# Redesigning a minibinder against PhnG, one edit at a time

Target, the PhnG subunit of bacterial alpha-D-ribose 1-methylphosphonate 5-triphosphate synthase: MTTTAHDIADRQRWMAILARASSAELEAAWDSLAAPPAYQVLRKPEIGLAMVRGRAGGTGNPFNLGEMTVTRCAIRLDSGVTGHCYAAGRDRKKVELAAVFDALLQADPAAPFLNELIDTLAARQAADRDRTSRKAAATKVEFFTMVRGENPK

Binder, the 86-residue starting minibinder: FSMEFAQAKDDKTGKLKNAVIFKDGDNEVIYITEEATVYEGKDGSTIIDLKLRSKDGKYIDLEIRIKFPTPATEEEYKVIMLMFGN

The predicted pose of the binder on its target:
Amino acid sequence: MTTTAHDIADRQRWMAILARASSAELEAAWDSLAAPPAYQVLRKPEIGLAMVRGRAGGTGNPFNLGEMTVTRCAIRLDSGVTGHCYAAGRDRKKVELAAVFDALLQADPAAPFLNELIDTLAARQAADRDRTSRKAAATKVEFFTMVRGENPK
Amino acid sequence: FSMEFAQAKDDKTGKLKNAVIFKDGDNEVIYITEEATVYEGKDGSTIIDLKLRSKDGKYIDLEIRIKFPTPATEEEYKVIMLMFGN
Repeated sequence: MTTTAHDIADRQRWMAILARASSAELEAAWDSLAAPPAYQVLRKPEIGLAMVRGRAGGTGNPFNLGEMTVTRCAIRLDSGVTGHCYAAGRDRKKVELAAVFDALLQADPAAPFLNELIDTLAARQAADRDRTSRKAAATKVEFFTMVRGENPK
Repeated sequence: FSMEFAQAKDDKTGKLKNAVIFKDGDNEVIYITEEATVYEGKDGSTIIDLKLRSKDGKYIDLEIRIKFPTPATEEEYKVIMLMFGN
């Protein structure tokens, strides 16, 4: 994986990883910065509501799968680089920090600390997924029409 | 149960792709996003239409309609397209 370009795939990856990071993980990373960046908030953390509907096979009637909260934030570094985050849930501080890290990664995608942060988060998220996937593979669930909606944590 | 918007490995391509993960207790089903469209509704909501494919080749369509107190900017729509598309 190259770290020299701001291509769409690299940013998709770190944005997904940042959005799924815990508040504790991002706060720890923030506290570890030698010099916290200065930034301007362009869109203060704002909570919205999402309604999710599904339809199996493209021909069935839609089903309400649930409602969830989504929080968004946008910031601009003093350099002019903007960062964004959209994440499930209501954690305003996490989403603001994630937006700042998005901007920092865009400004310096080769930074060792930032790459180590993303790799550490990805490894934890992958480990959690592998554990859950092994359980799912052992317990098959037919999943095409009946998903009862609950808010994400 | 819960839904998670994350990345997962697509067995067909071997590449990491945007996905929707449905969890119900200990059970998990992963759907890879095959197609995504994002647009603004008349009320200023953001509408995300996803065509999802499971490892078993089953398809579902998912519509996410998000209402924030204020409409998204053009830049914010580009970010949403990046986060949900492939």

PhnG belongs to the bacterial machinery that breaks down phosphonates. The complexes described here are computer models, and every effect on binding is an estimate that no experiment has yet tested.

The binder sat across a mixed surface of the target. Its fifth strand (Leu62 to Phe68) ran along the target strand from Glu46 to Gly54, joined to it by backbone hydrogen bonds. Its C-terminal helix lay near the target's first helix (Ile8 to Arg20) and His84 and Tyr86. Its first strand, beginning at Met3, approached target Arg20, Leu65 and Met68, not far from the target's C-terminal loop (Val141 to Met146). Each variant below was compared with the parent sequence, meaning the best design up to that point.

## 1. A6S, on the first strand

The A6S variant was predicted to be neutral, so the parent sequence stayed as it was. Binder Ala6 had rested against target Arg20. Ser6 instead formed a side-chain hydrogen bond to the backbone of target Val141 and touched Glu142. The small polar side chain probably gained about as much as it gave up.

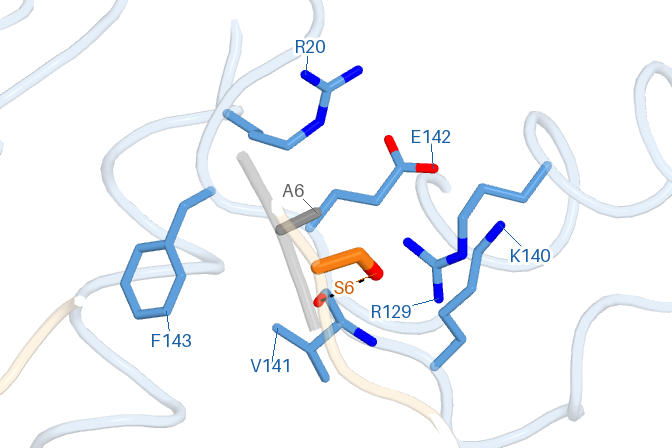
A6S, with the old side chain in gray, the new one in orange and target residues, including Arg20, Val141 and Glu142, in blue. Only one of the repeated predictions is pictured each time, with dashes for its possible hydrogen bonds; only those that persist from model to model count as bonds in the text.

## 2. F1M, at the N-terminus

F1M ranked about level with the parent sequence, which was kept. Phe1 of the binder had packed against target Arg148, whereas Met1 made only slight contact with target Leu65. Losing the aromatic ring cost little in the prediction, perhaps because this chain end contributed little to begin with.

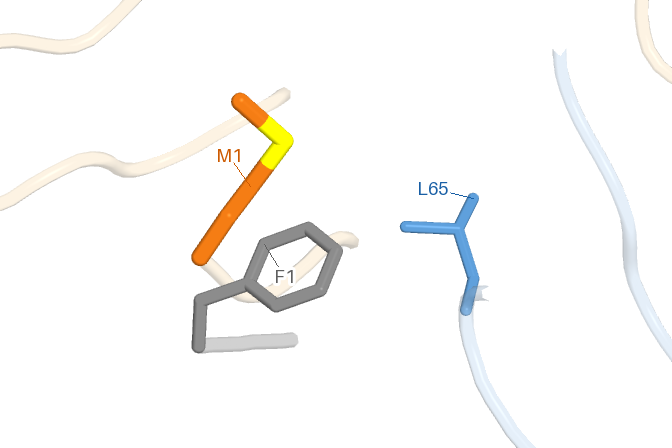
F1M at the binder's N-terminus, with target Leu65.

## 3. T73E, in the loop before the helix

Putting a negative charge near target Arg43, T73E came out level in the prediction and was not carried forward. Both Thr73 and Glu73 only grazed that arginine, so the new charge found no clear partner. The modeled pose also shifted: binder Glu4 gained a salt bridge with target Arg129, while binder Glu75 lost its contacts with target Thr82 and His84. These mixed changes do not single out a cause.

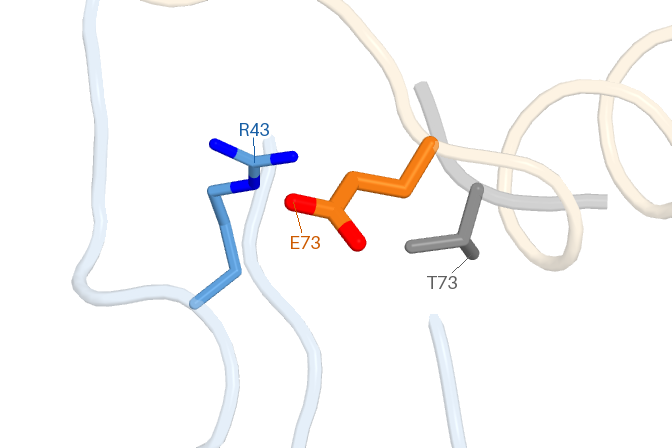
T73E beside target Arg43.

## 4. F1V, at the N-terminus

Like the methionine tried here earlier, valine was predicted to be neutral, and the parent sequence was retained. Phe1 had packed on target Arg148; Val1 only brushed target Lys140, in a slightly shifted pose. Two smaller hydrophobic residues had now replaced this phenylalanine without a clear penalty, which suggests that the position is tolerant.

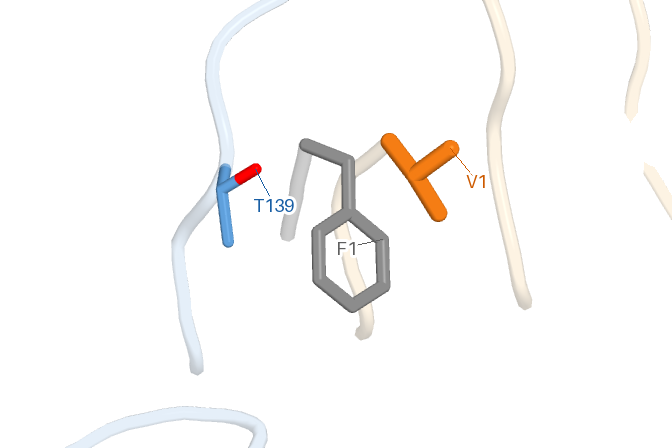
F1V at the binder's N-terminus, with target Thr139.

## 5. E28H, on the third strand

E28H made no real difference to the predicted ranking, and the parent sequence went on unchanged. Glu28 had packed on target Thr132, and His28 kept that contact while adding target Ala136. Neighboring binder Val29 also reached target Lys140 and Val141. The extra contacts brought no predicted gain, and the model does not show why.

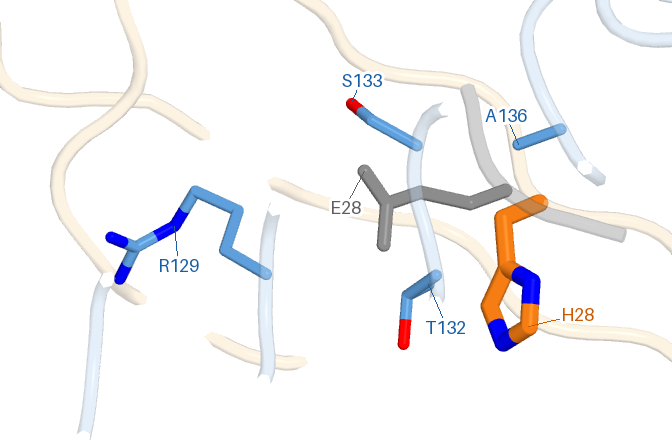
E28H near target Thr132 and Ala136.

## 6. L82A, on the helix

This variant ranked worse than the parent sequence and was set aside. Leu82 had packed on target Arg11 and Gln12, and its backbone had hydrogen-bonded to Gln12. Ala82 kept the backbone bond but lost the side-chain packing. A few new contacts elsewhere, such as binder Met3 on target Met68, did not make up for it. The likeliest reason is the loss of hydrophobic bulk.

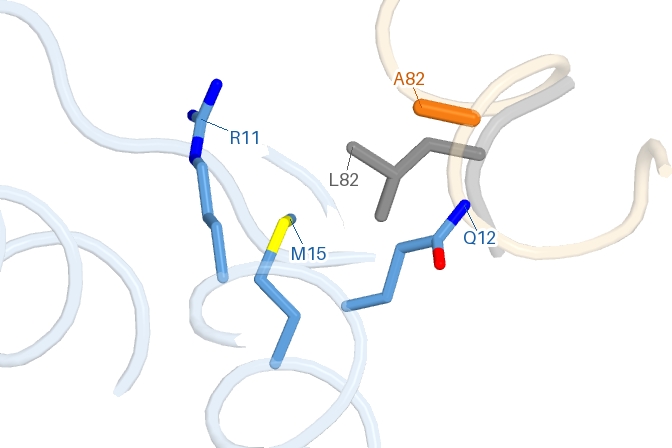
L82A facing target Arg11, Gln12 and Met15.

## 7. P71E, in the loop before the helix

P71E was predicted to be neutral, leaving the parent sequence in place. Pro71 had met target Arg43 through a backbone hydrogen bond, and Glu71 kept exactly that bond. Since the listed contact came from the backbone, it is reasonable that changing the side chain mattered little.

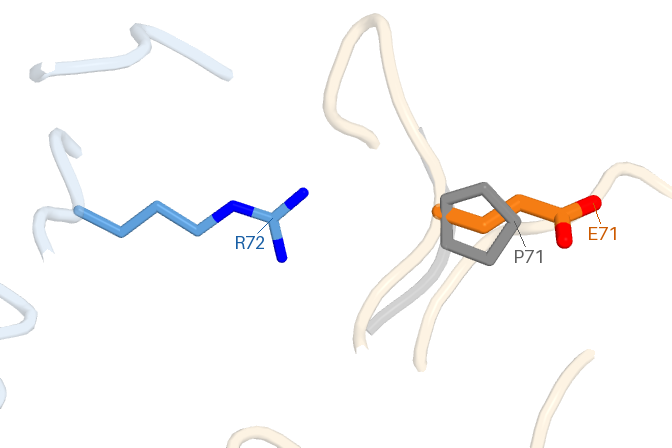
P71E, with target Arg72.

## 8. E63Q, on the fifth strand

Replacing the charged Glu63 with neutral glutamine left the ranking about the same, and the edit was not adopted. Glu63 had formed both a salt bridge and paired backbone hydrogen bonding with target Arg53. Gln63 lost the salt bridge but held the backbone pairing, within a shifted pose. The charge itself therefore seems to have added little to the predicted binding.

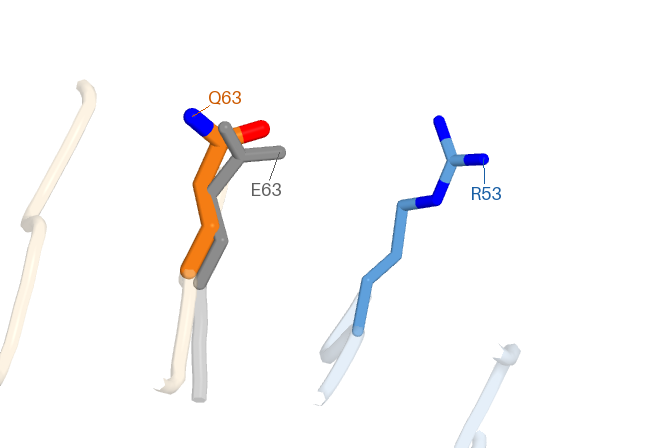
E63Q opposite target Arg53.

## 9. Q7F, on the first strand

Q7F came out neither ahead nor behind in the prediction, so the parent sequence stood. Gln7 had packed on target Ala16. Phe7 turned to target Gln12, Val141 and Phe143, and its backbone paired with that of Val141. On paper this is a richer set of contacts, yet it earned no predicted benefit, and the contacts alone do not explain that.

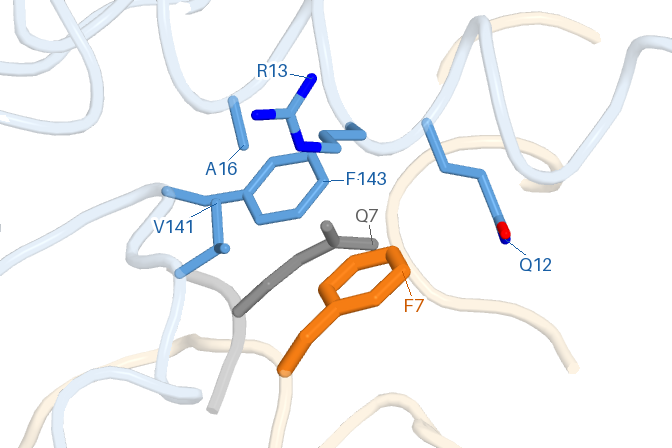
Q7F among target Gln12, Ala16, Val141 and Phe143.

## 10. F22L, on the second strand

F22L ranked better, and it became the new parent sequence. Phe22 had made only slight contact with target Leu65, whereas Leu22 packed on target Phe143. Nearby, binder Phe1 reached target Val52 and Gly66, and Met3 reached Met68, although Thr70 lost its hydrogen bonds to target Glu46. A smaller hydrophobic side chain may simply have fitted better against this greasy patch.

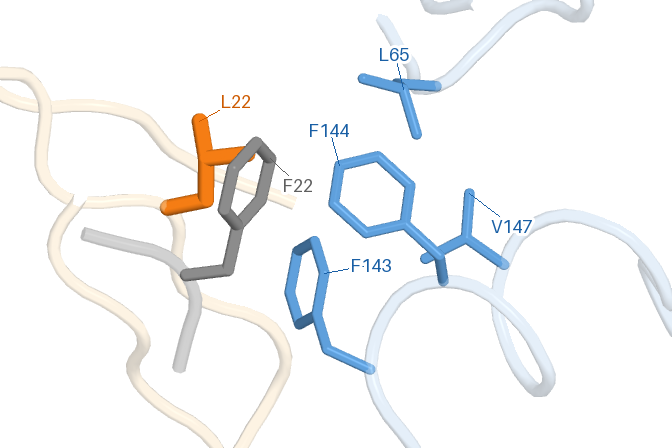
F22L near target Leu65, Phe143 and Phe144.

## 11. F68L, on the fifth strand

Predicted to be deleterious, F68L was not carried forward. Phe68 had packed on a broad pocket of target residues: Glu46, Ile47, Gly48, Val70, Arg72 and Tyr86. Leu68 lost Val70 and Tyr86, and after a pose shift binder Phe5 lost those same two residues. Binder Glu4 also gave up its salt bridge with target Arg20. Leucine was probably too small, and lacked the aromatic ring, to fill the pocket.

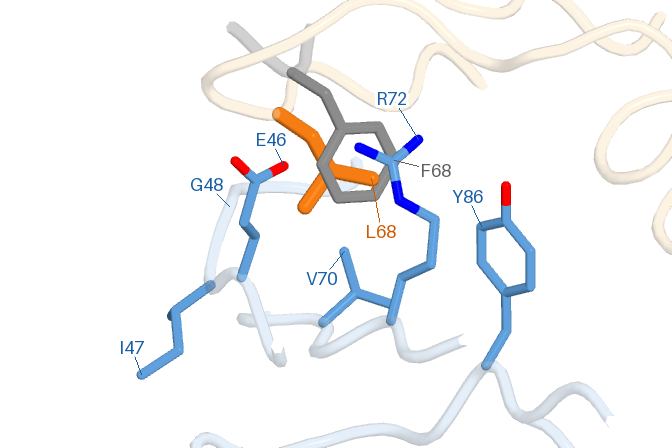
F68L in the pocket formed by target Ile47, Val70, Arg72 and Tyr86.

## 12. M3I, on the first strand

M3I fell behind in the prediction, and the parent sequence was kept. Met3 had packed on target Met68. Ile3 moved to target Leu65 and Met146, pairing with the latter through the backbone. With that shift, binder Glu4 lost its salt bridge with target Arg20 and came close to target Glu142, which carries the same charge. That repulsion may have contributed to the worse ranking.

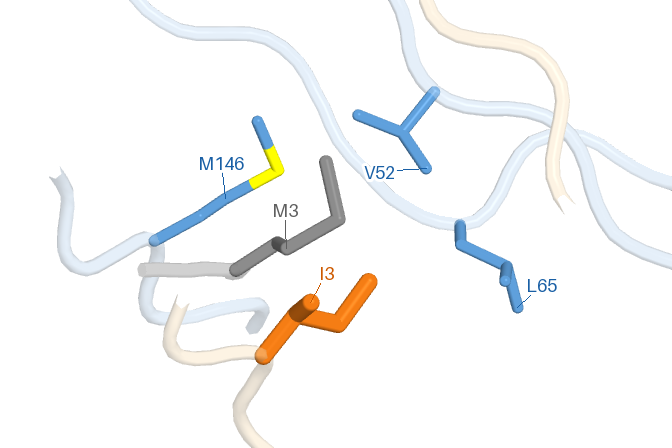
M3I, with target Val52, Leu65 and Met146.

## 13. F68Y, on the fifth strand

Tyrosine at this position was predicted to be neutral, so no change was carried forward. Tyr68 touched every target residue that Phe68 had touched, and its side chain added a hydrogen bond to the backbone of target Val70. That bond brought no visible gain. Set beside the leucine variant, the result fits a pocket that favors an aromatic ring.

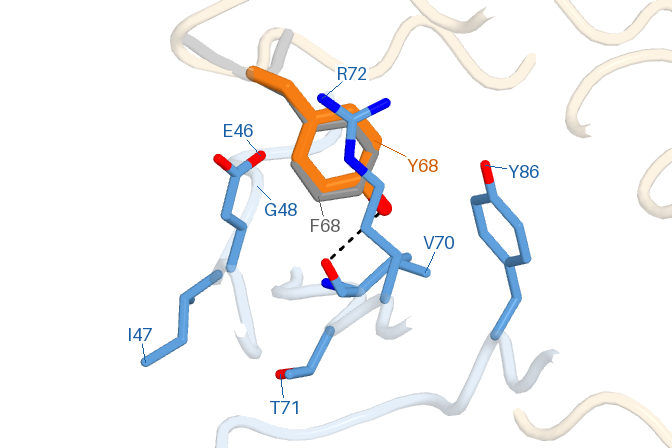
F68Y in the pocket with target Glu46, Val70 and Tyr86.

## 14. L82H, on the helix

L82H ranked far worse than the parent sequence, which remained in place. His82 was not short of contacts: it packed on target Ile8 and Arg11, hydrogen-bonded through its side chain to the backbone of Ile8, and kept its own backbone bond to Gln12. However, the pose shifted, and binder Phe5 lost target Val70 and Tyr86. Together with the alanine variant, this suggests that the position needs a sizeable hydrophobic side chain, not a polar one.

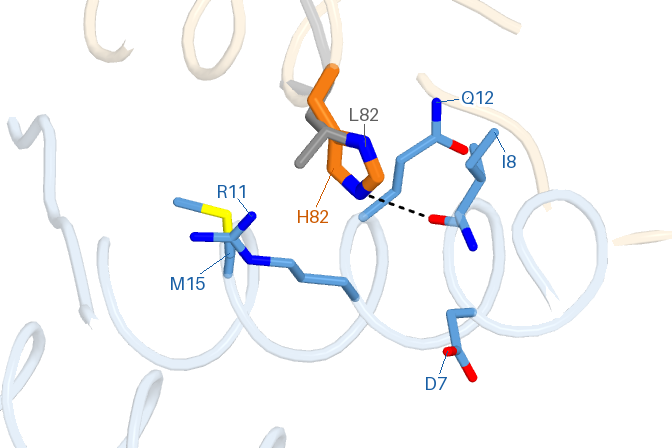
L82H near target Ile8, Arg11 and Gln12.

## 15. L62Y, on the fifth strand

The L62Y variant ranked worse and was dropped. Leu62 had packed on target Val52, while Tyr62 lay against target Gly54 and Leu65 instead. Binder Phe5 lost target Val70 and Ala87, though Thr70 regained its hydrogen bonds to target Glu46. The larger, more polar side chain was probably a poorer match for Val52.

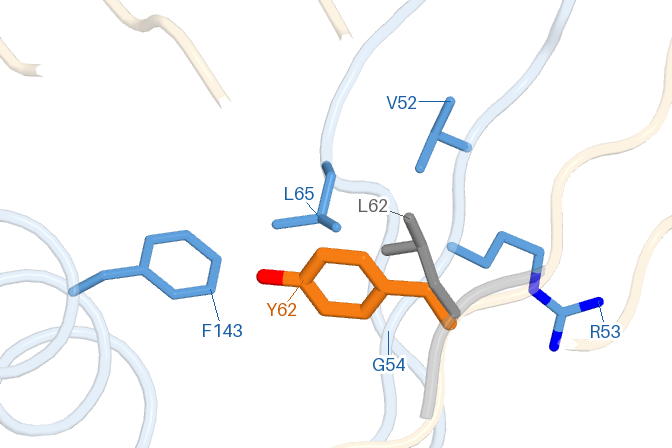
L62Y beside target Val52, Gly54 and Leu65.

## 16. Y59H, in the loop before the fifth strand

Y59H was predicted to be beneficial and replaced the parent sequence, joining F22L. Tyr59 had touched the target only through backbone pairing with Gly57. The side chain of His59 hydrogen-bonded to the backbone of target Phe143 and packed on Phe144 and Thr145. Binder Phe1 also moved onto target Met68 and Phe144, while Glu4 lost its salt bridge with Arg20. A side chain both polar and aromatic plausibly suited this loop.

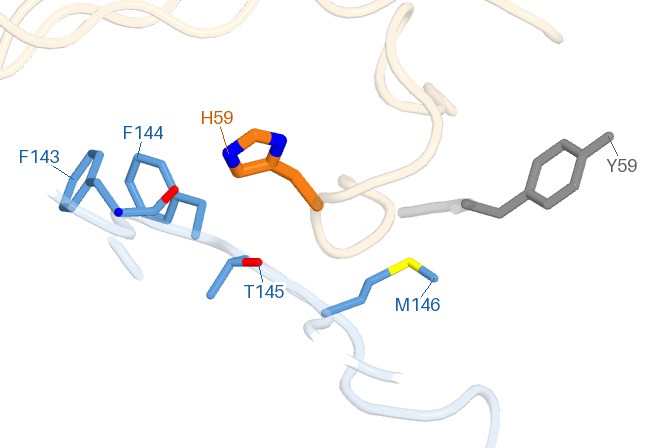
Y59H against target Phe143, Phe144 and Thr145.

## 17. N27I, on the third strand

N27I ranked about the same, and the parent sequence was unchanged. Asn27 had packed on target Val141, but Ile27 made only faint contact with target Met146. The added hydrophobic surface found little to pack against, which may be why it brought no gain.

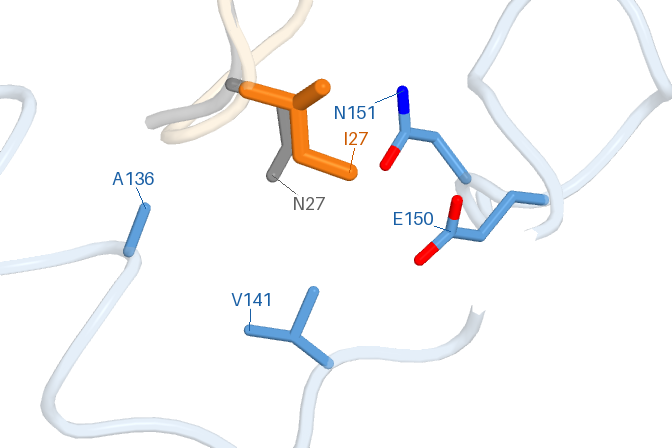
N27I, with target Ala136 and Val141.

## 18. I60L, in the loop before the fifth strand

I60L was also predicted to be neutral and was not adopted. Ile60 had packed on target Gly54, Phe63, Phe144 and Met146, with backbone pairing to Phe144. Leu60 kept only Phe63 of these, adding Arg55 and Arg148. Such a loss might have been expected to hurt, and the contacts do not explain why it did not.

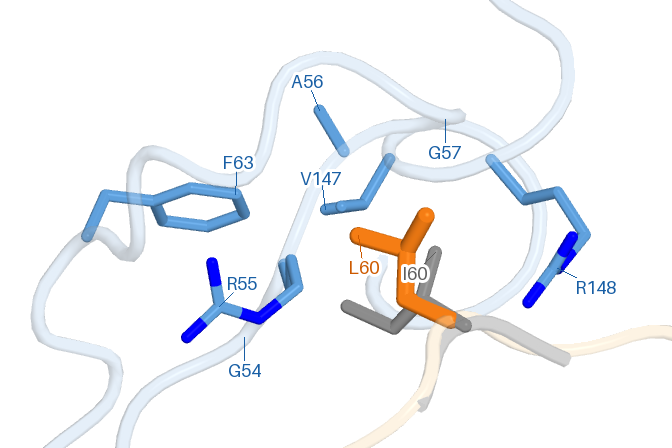
I60L near target Gly54, Arg55, Phe63 and Arg148.

## The final design

The best design overall carried F22L and Y59H, and was predicted to rank far better than the starting binder: FSMEFAQAKDDKTGKLKNAVILKDGDNEVIYITEEATVYEGKDGSTIIDLKLRSKDGKHIDLEIRIKFPTPATEEEYKVIMLMFGN

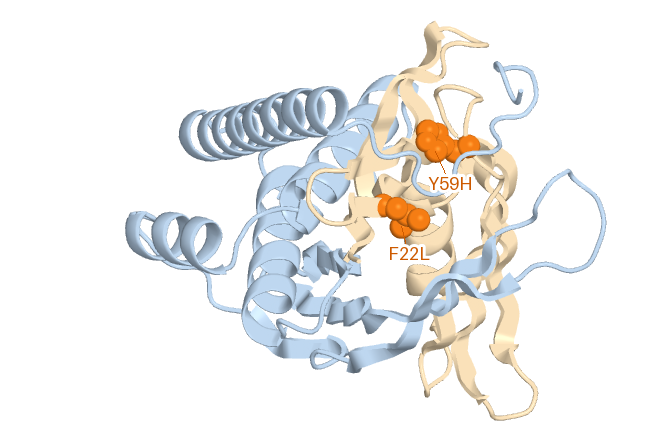
The whole final complex, target in pale blue and binder in pale orange, with Leu22 and His59 as orange spheres.

## What this target wants from a binder

The predictions favor a strand that pairs with target residues Leu49 to Arg53 through its backbone, anchored by a few well-chosen side chains. Position 68 wants an aromatic ring: phenylalanine and tyrosine ranked alike, and leucine ranked worse. Position 82, beside target Arg11 and Gln12, wants a large hydrophobic residue; alanine was worse and histidine far worse.

Other preferences rest on single comparisons and are less certain. Leucine was favored over phenylalanine at position 22, histidine over tyrosine at 59, leucine over tyrosine at 62, and methionine over isoleucine at 3. Positions 1, 6, 7, 27, 28, 60, 63, 71 and 73 tolerated the edits tried, so they look like places to adjust other properties.

The predictions advise against shrinking the side chain at 68, placing a small or polar one at 82, or bringing negative charge close to target Glu142. They also caution against counting contacts: Q7F and L82H both gained some, and neither was predicted to bind better.